Biochemist: The target is an XRE-family HTH domain transcriptional regulator from Flavobacterium: MKDNLYSNVRKVRELRGYTQDYVAIQLGISQRAYSKIENNQTKLDWHRIEKISHLFGMTPVDLIVYDTPRLSNSANVNCIGSDLSTAFQENLLRVLEEKLSELKDEMARLRDLVETKNSI

The starting minibinder is: SRAREERARRIREAQARAREALGRVRGDEEDRRWAREIARLVDEAAELAQRDLEAAAERIERILRLLRRQKREEVRGARSAVLHFLLVVLFNVQ

Computed backbone of the complex, before any changes:
């Protein structure tokens, strides 16, 4: 996957013709809060990912590995959590490797903060 | 808290599905050895996910390497379930 989860959310919303305000209403949050999600300014937890993908008629996996315009001209409502195609598995594997790298970087940053606190 | 309990529940559910799929792996001895090693790492990662994130990340990294090495059709269903488990863990521990 070339884009992160947050840009995928924006791309799928635009593909479906939804406004940010419409999606925000359906999710029960303010439009400003929703805009922060699309701009990678707030963390998406699993619950939020599930709600967004349900609204878009797709699985969480499909949303995470979404690759415009490579959804094969098909509707985005396929693949419900069973066997993934080889191509989807490779995309998901890459996304997970990137996510792991982000996690490791965050852990290193937090370790540095603790060391700075102790060096007074 | 309720959020921490809900995250643990999602991880356990994904773990169970991955273990079930890994237990159905048929094929040669290499495929079965691959499935057993991943099953062990899945259990360890699930246990560590909310207790020792660095240790959990190490287990997840090992799982990812094993998934990269084996792409045979005989393990495709198990690969799918394990990938879903990893997605659940990595997006629930932040």
């Amino acid at each position: 996957m070339k884009d992160n989860l947050y840009s995928n959310v924006r791309k799928v919303r635009e593909l479906r013709g939804y406004t940010q305000d419409y999606v925000a209403i359906q999710l029960g949050i303010s439009q400003r809060a929703y805009s922060k999600i699309e701009n990678n300014q707030t963390k998406l937890d699993w619950h939020r990912i599930e709600k967004i993908s349900h609204l878009f008629g797709m699985t969480p996996v499909d949303l995470i590995v979404y690759d415009t315009p490579r959804l094969s001209n098909s509707a985005n409502v396929n693949c419900i959590g069973s066997d993934l195609s080889t191509a989807f598995q490779e995309n998901l594997l890459r996304v997970l490797e990137e996510k792991l790298s982000e996690l490791k970087d965050e852990m290193a940053r937090l370790r540095d903060l603790v060391e700075t606190k102790n060096s007074i | 808290s309720r959020a921490r309990e809900e995250r643990a529940r999602r991880i356990r559910e994904a773990q169970a599905r991955a273990r079930e799929a890994l237990g159905r792996v048929r094929g040669d001895e290499e495929d079965r050895r691959w499935a057993r090693e991943i099953a062990r790492l899945v259990d360890e990662a699930a246990e560590l996910a909310q207790r020792d994130l660095e240790a959990a990340a190490e287990r997840i990294e090992r799982i990812l390497r094993l998934l990269r090495r084996q792409k045979r059709e005989e393990v495709r269903g198990a690969r799918s379930a394990v990938l879903h488990f990893l997605l659940v863990v990595l997006f629930n521990v932040q």

Structural biologist: Every structure and outcome here is predicted, not measured.

Biochemist: What does the first trial, L90->E + Q94->Y on the binder, do?

Structural biologist: Predicted affinity is about the same, so the starting design stays. E90 keeps leucine's packing against target L96, K99 and L100 and adds L103. Y94 also reaches target L103, but gives up glutamine's hydrogen bonds to target K43 and K99. Gains and losses may cancel.

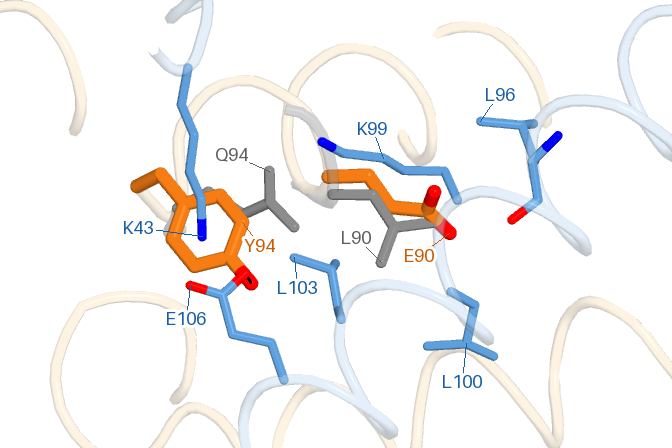
L90->E + Q94->Y near target K43, K99 and L103, with old side chains gray, new ones orange and target residues blue. In every panel, a dashed line is a polar contact in that particular model; the discussion ignores those that don't recur across predictions.

Biochemist: And K71->Q + G77->E?

Structural biologist: The pair is predicted to be harmless, but isn't kept. Binder loop position 71 loses its salt bridge to target E90, while E77 only grazes target S82. That bridge seems dispensable here.

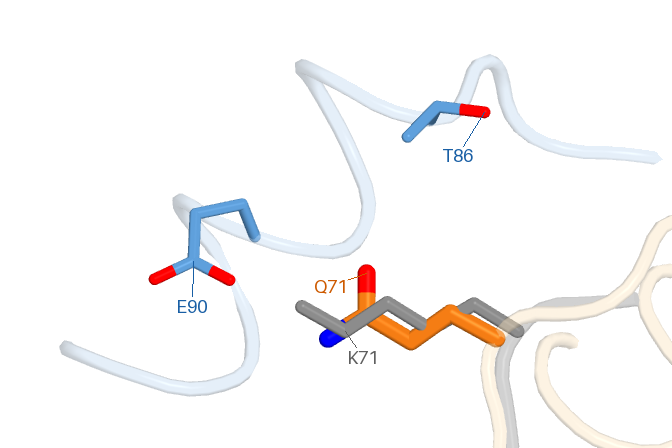
K71->Q beside target T86 and E90.

Biochemist: What about N92->D + Q94->L?

Structural biologist: It ties in silico, so the start stands. Binder position 92 leaves target W46, and L94 trades hydrogen bonds for packing against target L103. Binder L87 and V88 lose W46 too, while contacts form with target I80 and G81, suggesting a shifted but comparable fit.

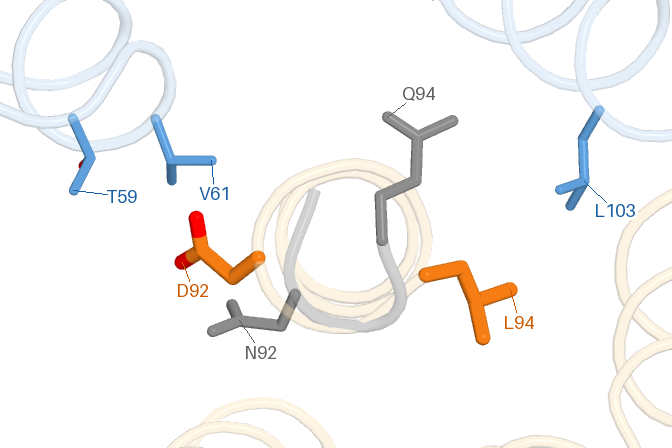
N92->D + Q94->L near target T59, V61 and L103, with the old binder overlaid on the new pose.

Biochemist: How does R17->A + L87->A fare?

Structural biologist: It outperforms the start in silico and becomes the best design so far. Binder position 17 has no steady target contact either way. In helix 4, L87 touches target W46, I64 and L92, whereas A87 keeps only W46. Salt bridges appear from binder R10 and R76 to target E50 and D83, respectively. A smaller residue may let the helix settle better, but neither mutation is isolated.

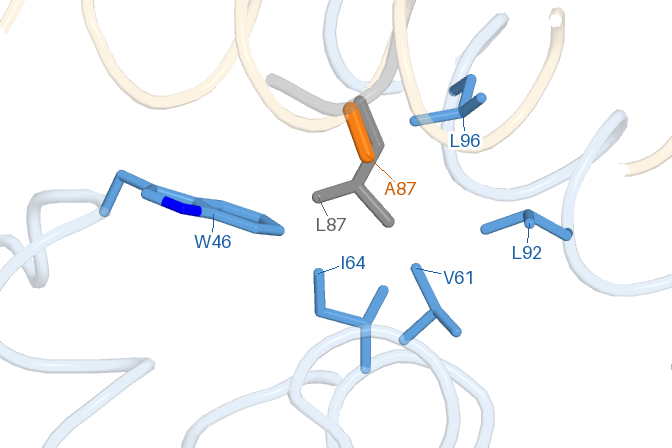
L87->A among target W46, I64 and L92.

Biochemist: What happens with R68->L + L86->R?

Structural biologist: It is predicted to destabilize the complex severely and is dropped. No reliable pose emerges, so the new contacts are unknown. Leucine cannot make R68's salt bridges to target E90 and E97, and R86 would put a charge near target L96. Either could be responsible.

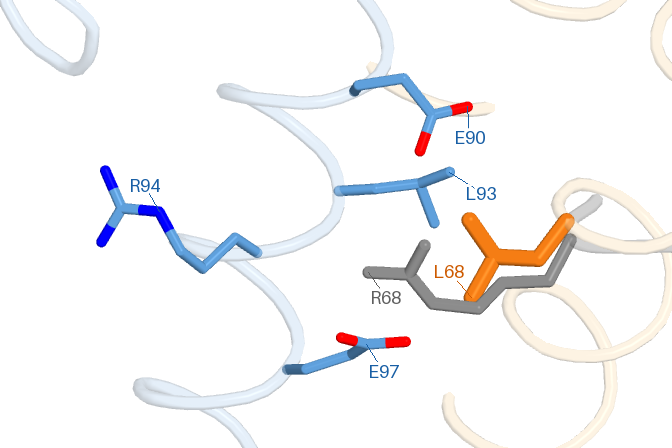
R68->L overlaid on the earlier pose, near target E90, L93 and E97.

Biochemist: And S80->L alone?

Structural biologist: Predicted affinity hardly moves, so serine stays. In helix 4, it touches target L84 and hydrogen-bonds to target Q89. Leucine instead lies against target F88 and Q89, while binder R76 loses its links to target D83 and L84, apparently an even trade.

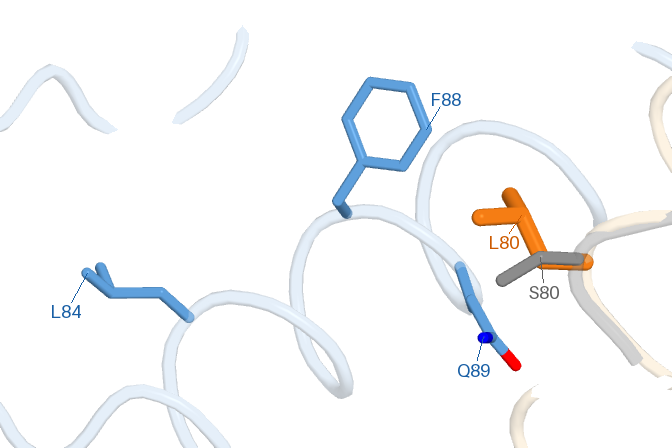
S80->L beside target L84, F88 and Q89.

Biochemist: What comes of E54->I + R76->T?

Structural biologist: It matches the best design so far in silico and isn't adopted. The salt bridges to target R111 and D83 disappear, but I54 still touches target M107, and T76 keeps the backbone hydrogen bond to target Q89. Neither charge looks essential.

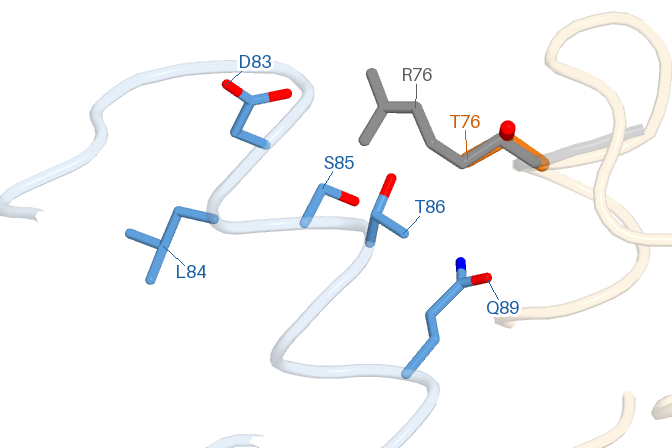
R76->T near target D83, L84 and Q89.

Biochemist: How about R79->A + A87->L?

Structural biologist: This is predicted to impair binding, so both are discarded. A79 loses arginine's hydrogen bond to target Q89 and salt bridge to target E90. L87 reaches more of the hydrophobic patch around target W46, yet binder R76 loses its bridge to target D83. Lost polar contacts, added bulk or both could explain it.

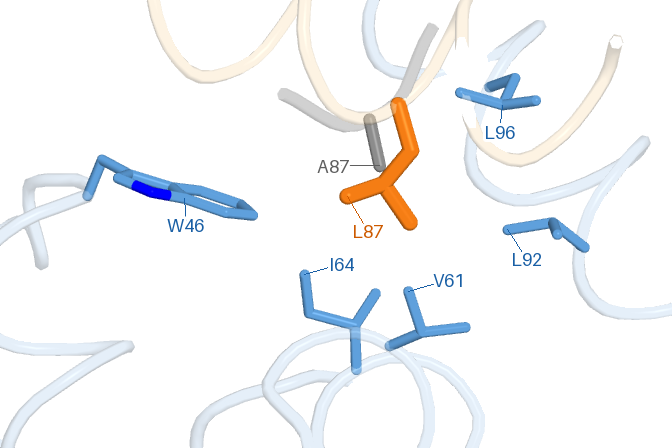
A87->L among target W46, V61, I64, L92 and L96.

Biochemist: What does R10->Q do?

Structural biologist: Predicted affinity is higher, and Q10 is carried forward. In helix 1, arginine lies against target W46 and forms a salt bridge with target E50; glutamine hydrogen-bonds to E50 instead. A shorter, neutral side chain may fit this spot more comfortably.

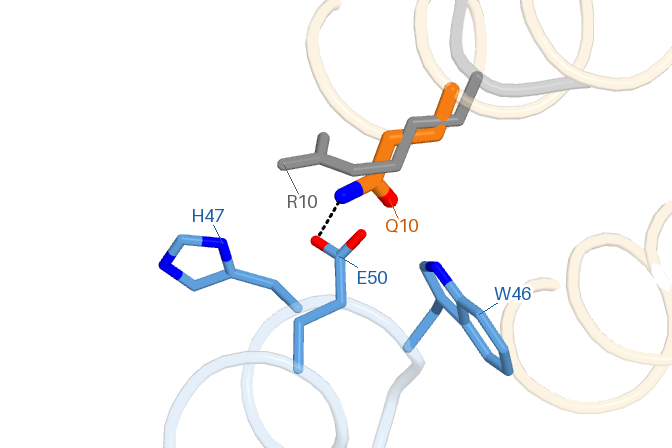
R10->Q beside target W46, H47 and E50.

Biochemist: And A57->I, in helix 3?

Structural biologist: It is predicted to be harmless, without earning a place. Alanine only brushes target L100 and M107, while isoleucine packs against both and K104. Binder L90 and F91 lose contact with target K99 and W46, respectively, perhaps offsetting that.

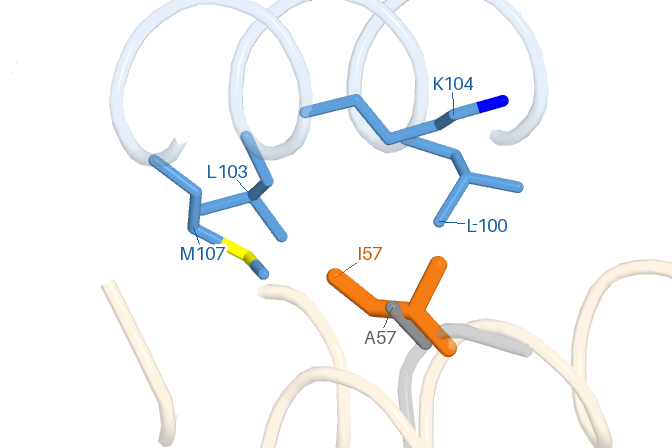
A57->I near target L100, K104 and M107.

Biochemist: What about N92->S?

Structural biologist: Predicted binding is essentially unchanged, so N92 remains. At the end of helix 4, asparagine skims target D45 and W46, and serine skims W46, so little seems at stake.

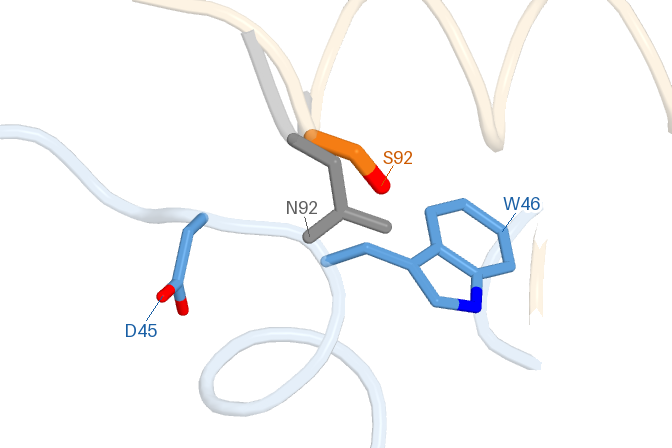
N92->S beside target D45 and W46.

Biochemist: How does E61->P + F91->Y compare?

Structural biologist: It underperforms in silico and is rejected. Binder F91 nestles among target L5, W46, I49, I64 and K99, with a backbone hydrogen bond to W46; Y91 touches only target V61 and K99. Its hydroxyl may suit that greasy pocket poorly. P61 also loses the salt bridge to target K104 and could distort helix 3, so the cause is unresolved.

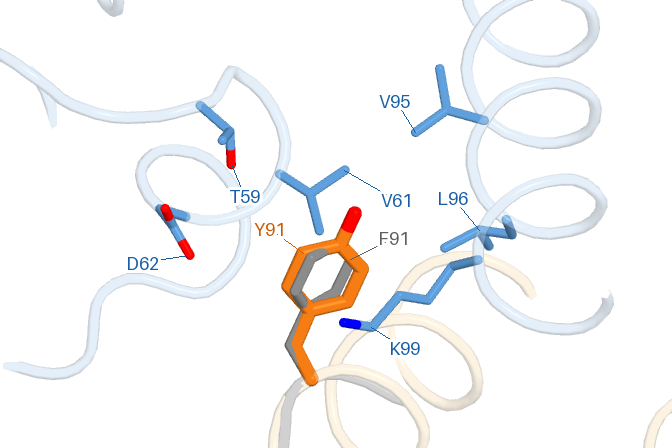
F91->Y near target V61 and K99, with the old binder overlaid on the new pose.

Biochemist: And Q10->R + A87->L?

Structural biologist: Predicted affinity is far lower, so Q10 and A87 stay. R10 touches target W46 but lacks glutamine's hydrogen bond to target E50. L87 adds contacts with target V61, I64 and L96, so more contact need not mean a better fit. The drop exceeds the earlier gain from Q10 alone, suggesting leucine contributes.

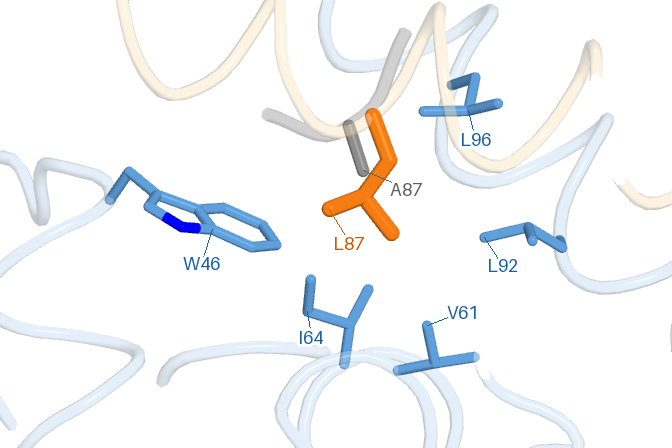
A87->L among target W46, V61, I64 and L96.

Biochemist: What happens with E6->R + S80->L?

Structural biologist: The pair is predicted to improve binding and joins the best design so far. In helix 1, E6 has no steady target contact, whereas R6 rests against target H47. L80 swaps serine's contact with target L84 for F88 and Q89, and binder L83 gains target L96. Both mutations plausibly extend the packing. S80->L alone was neutral, but in an earlier design, so R6 cannot take sole credit.

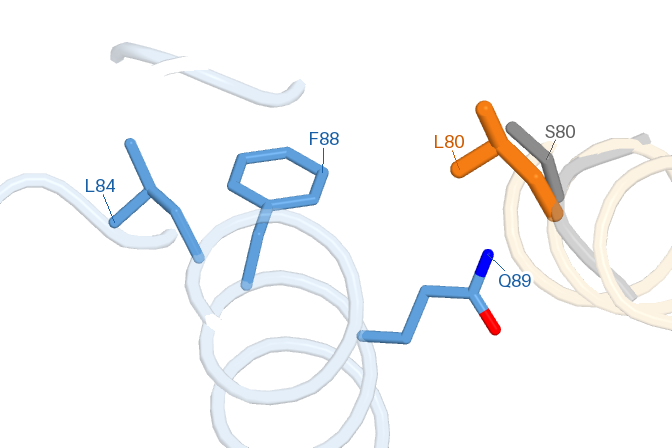
S80->L beside target L84, F88 and Q89.

Biochemist: How about I38->V + H84->E?

Structural biologist: The result is level in silico, and neither is kept. Binder position 38, in helix 2, makes no steady target contact either way. Position 84 moves from target W46 to V61, apparently a tolerable exchange.

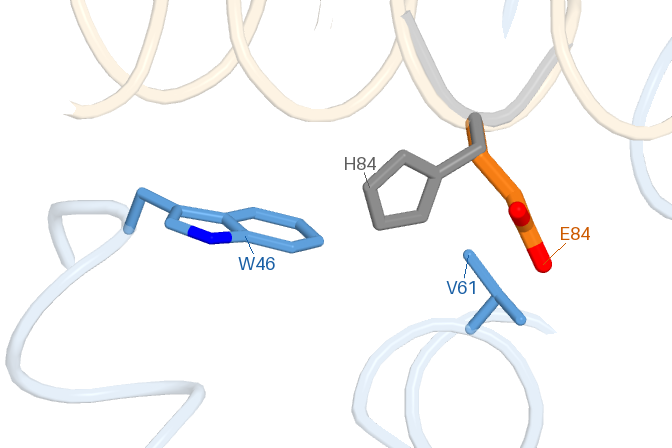
H84->E near target W46 and V61.

Biochemist: And Q10->R by itself?

Structural biologist: It is predicted to be harmful, so glutamine stays. Both residues touch target W46, and arginine replaces the hydrogen bond to target E50 with a salt bridge. The contacts alone don't explain the loss, but it agrees with the earlier single mutation here.

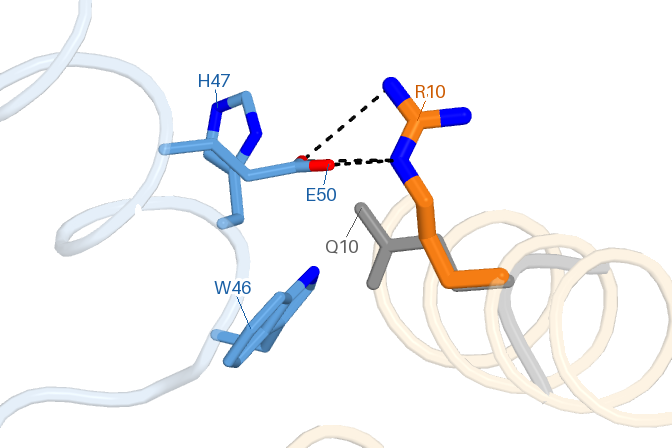
Q10->R beside target W46, H47 and E50.

Biochemist: Which design is best overall?

Structural biologist: The one carrying E6->R + R10->Q + R17->A + S80->L + L87->A, which far outperforms the start in silico and has a confidently predicted interface: SRARERRARQIREAQAAAREALGRVRGDEEDRRWAREIARLVDEAAELAQRDLEAAAERIERILRLLRRQKREEVRGARLAVLHFLAVVLFNVQ

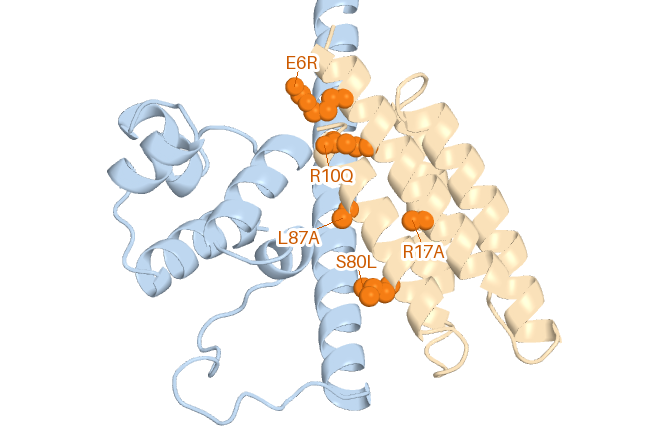
The final complex, with the target pale blue, the binder pale orange and side chains that differ from the start as orange spheres.

Biochemist: So what does this target want from a binder?

Structural biologist: The predictions favor a hydrophobic face on helices 3 and 4. Binder L53, I60, L64, L67, L83 and L90 line the target helix from L92 to M107, while binder F91 fills the pocket formed by target L5, W46, I49 and I64. Alongside, binder R68, R79 and E61 pair with the opposite charges of target E97, E90 and K104, respectively.

Near target W46, the clearest preference is glutamine over arginine at binder position 10. Alanine also appears preferable to leucine at 87, and R6 with L80 is favored as a pair. The charges at binder positions 54, 71 and 76 seem negotiable.

The predictions argue against restoring bulk at 87, removing the arginines at 68 or 79, and introducing arginine at 86, proline at 61 or tyrosine at 91, though each of those warnings rests on paired mutations.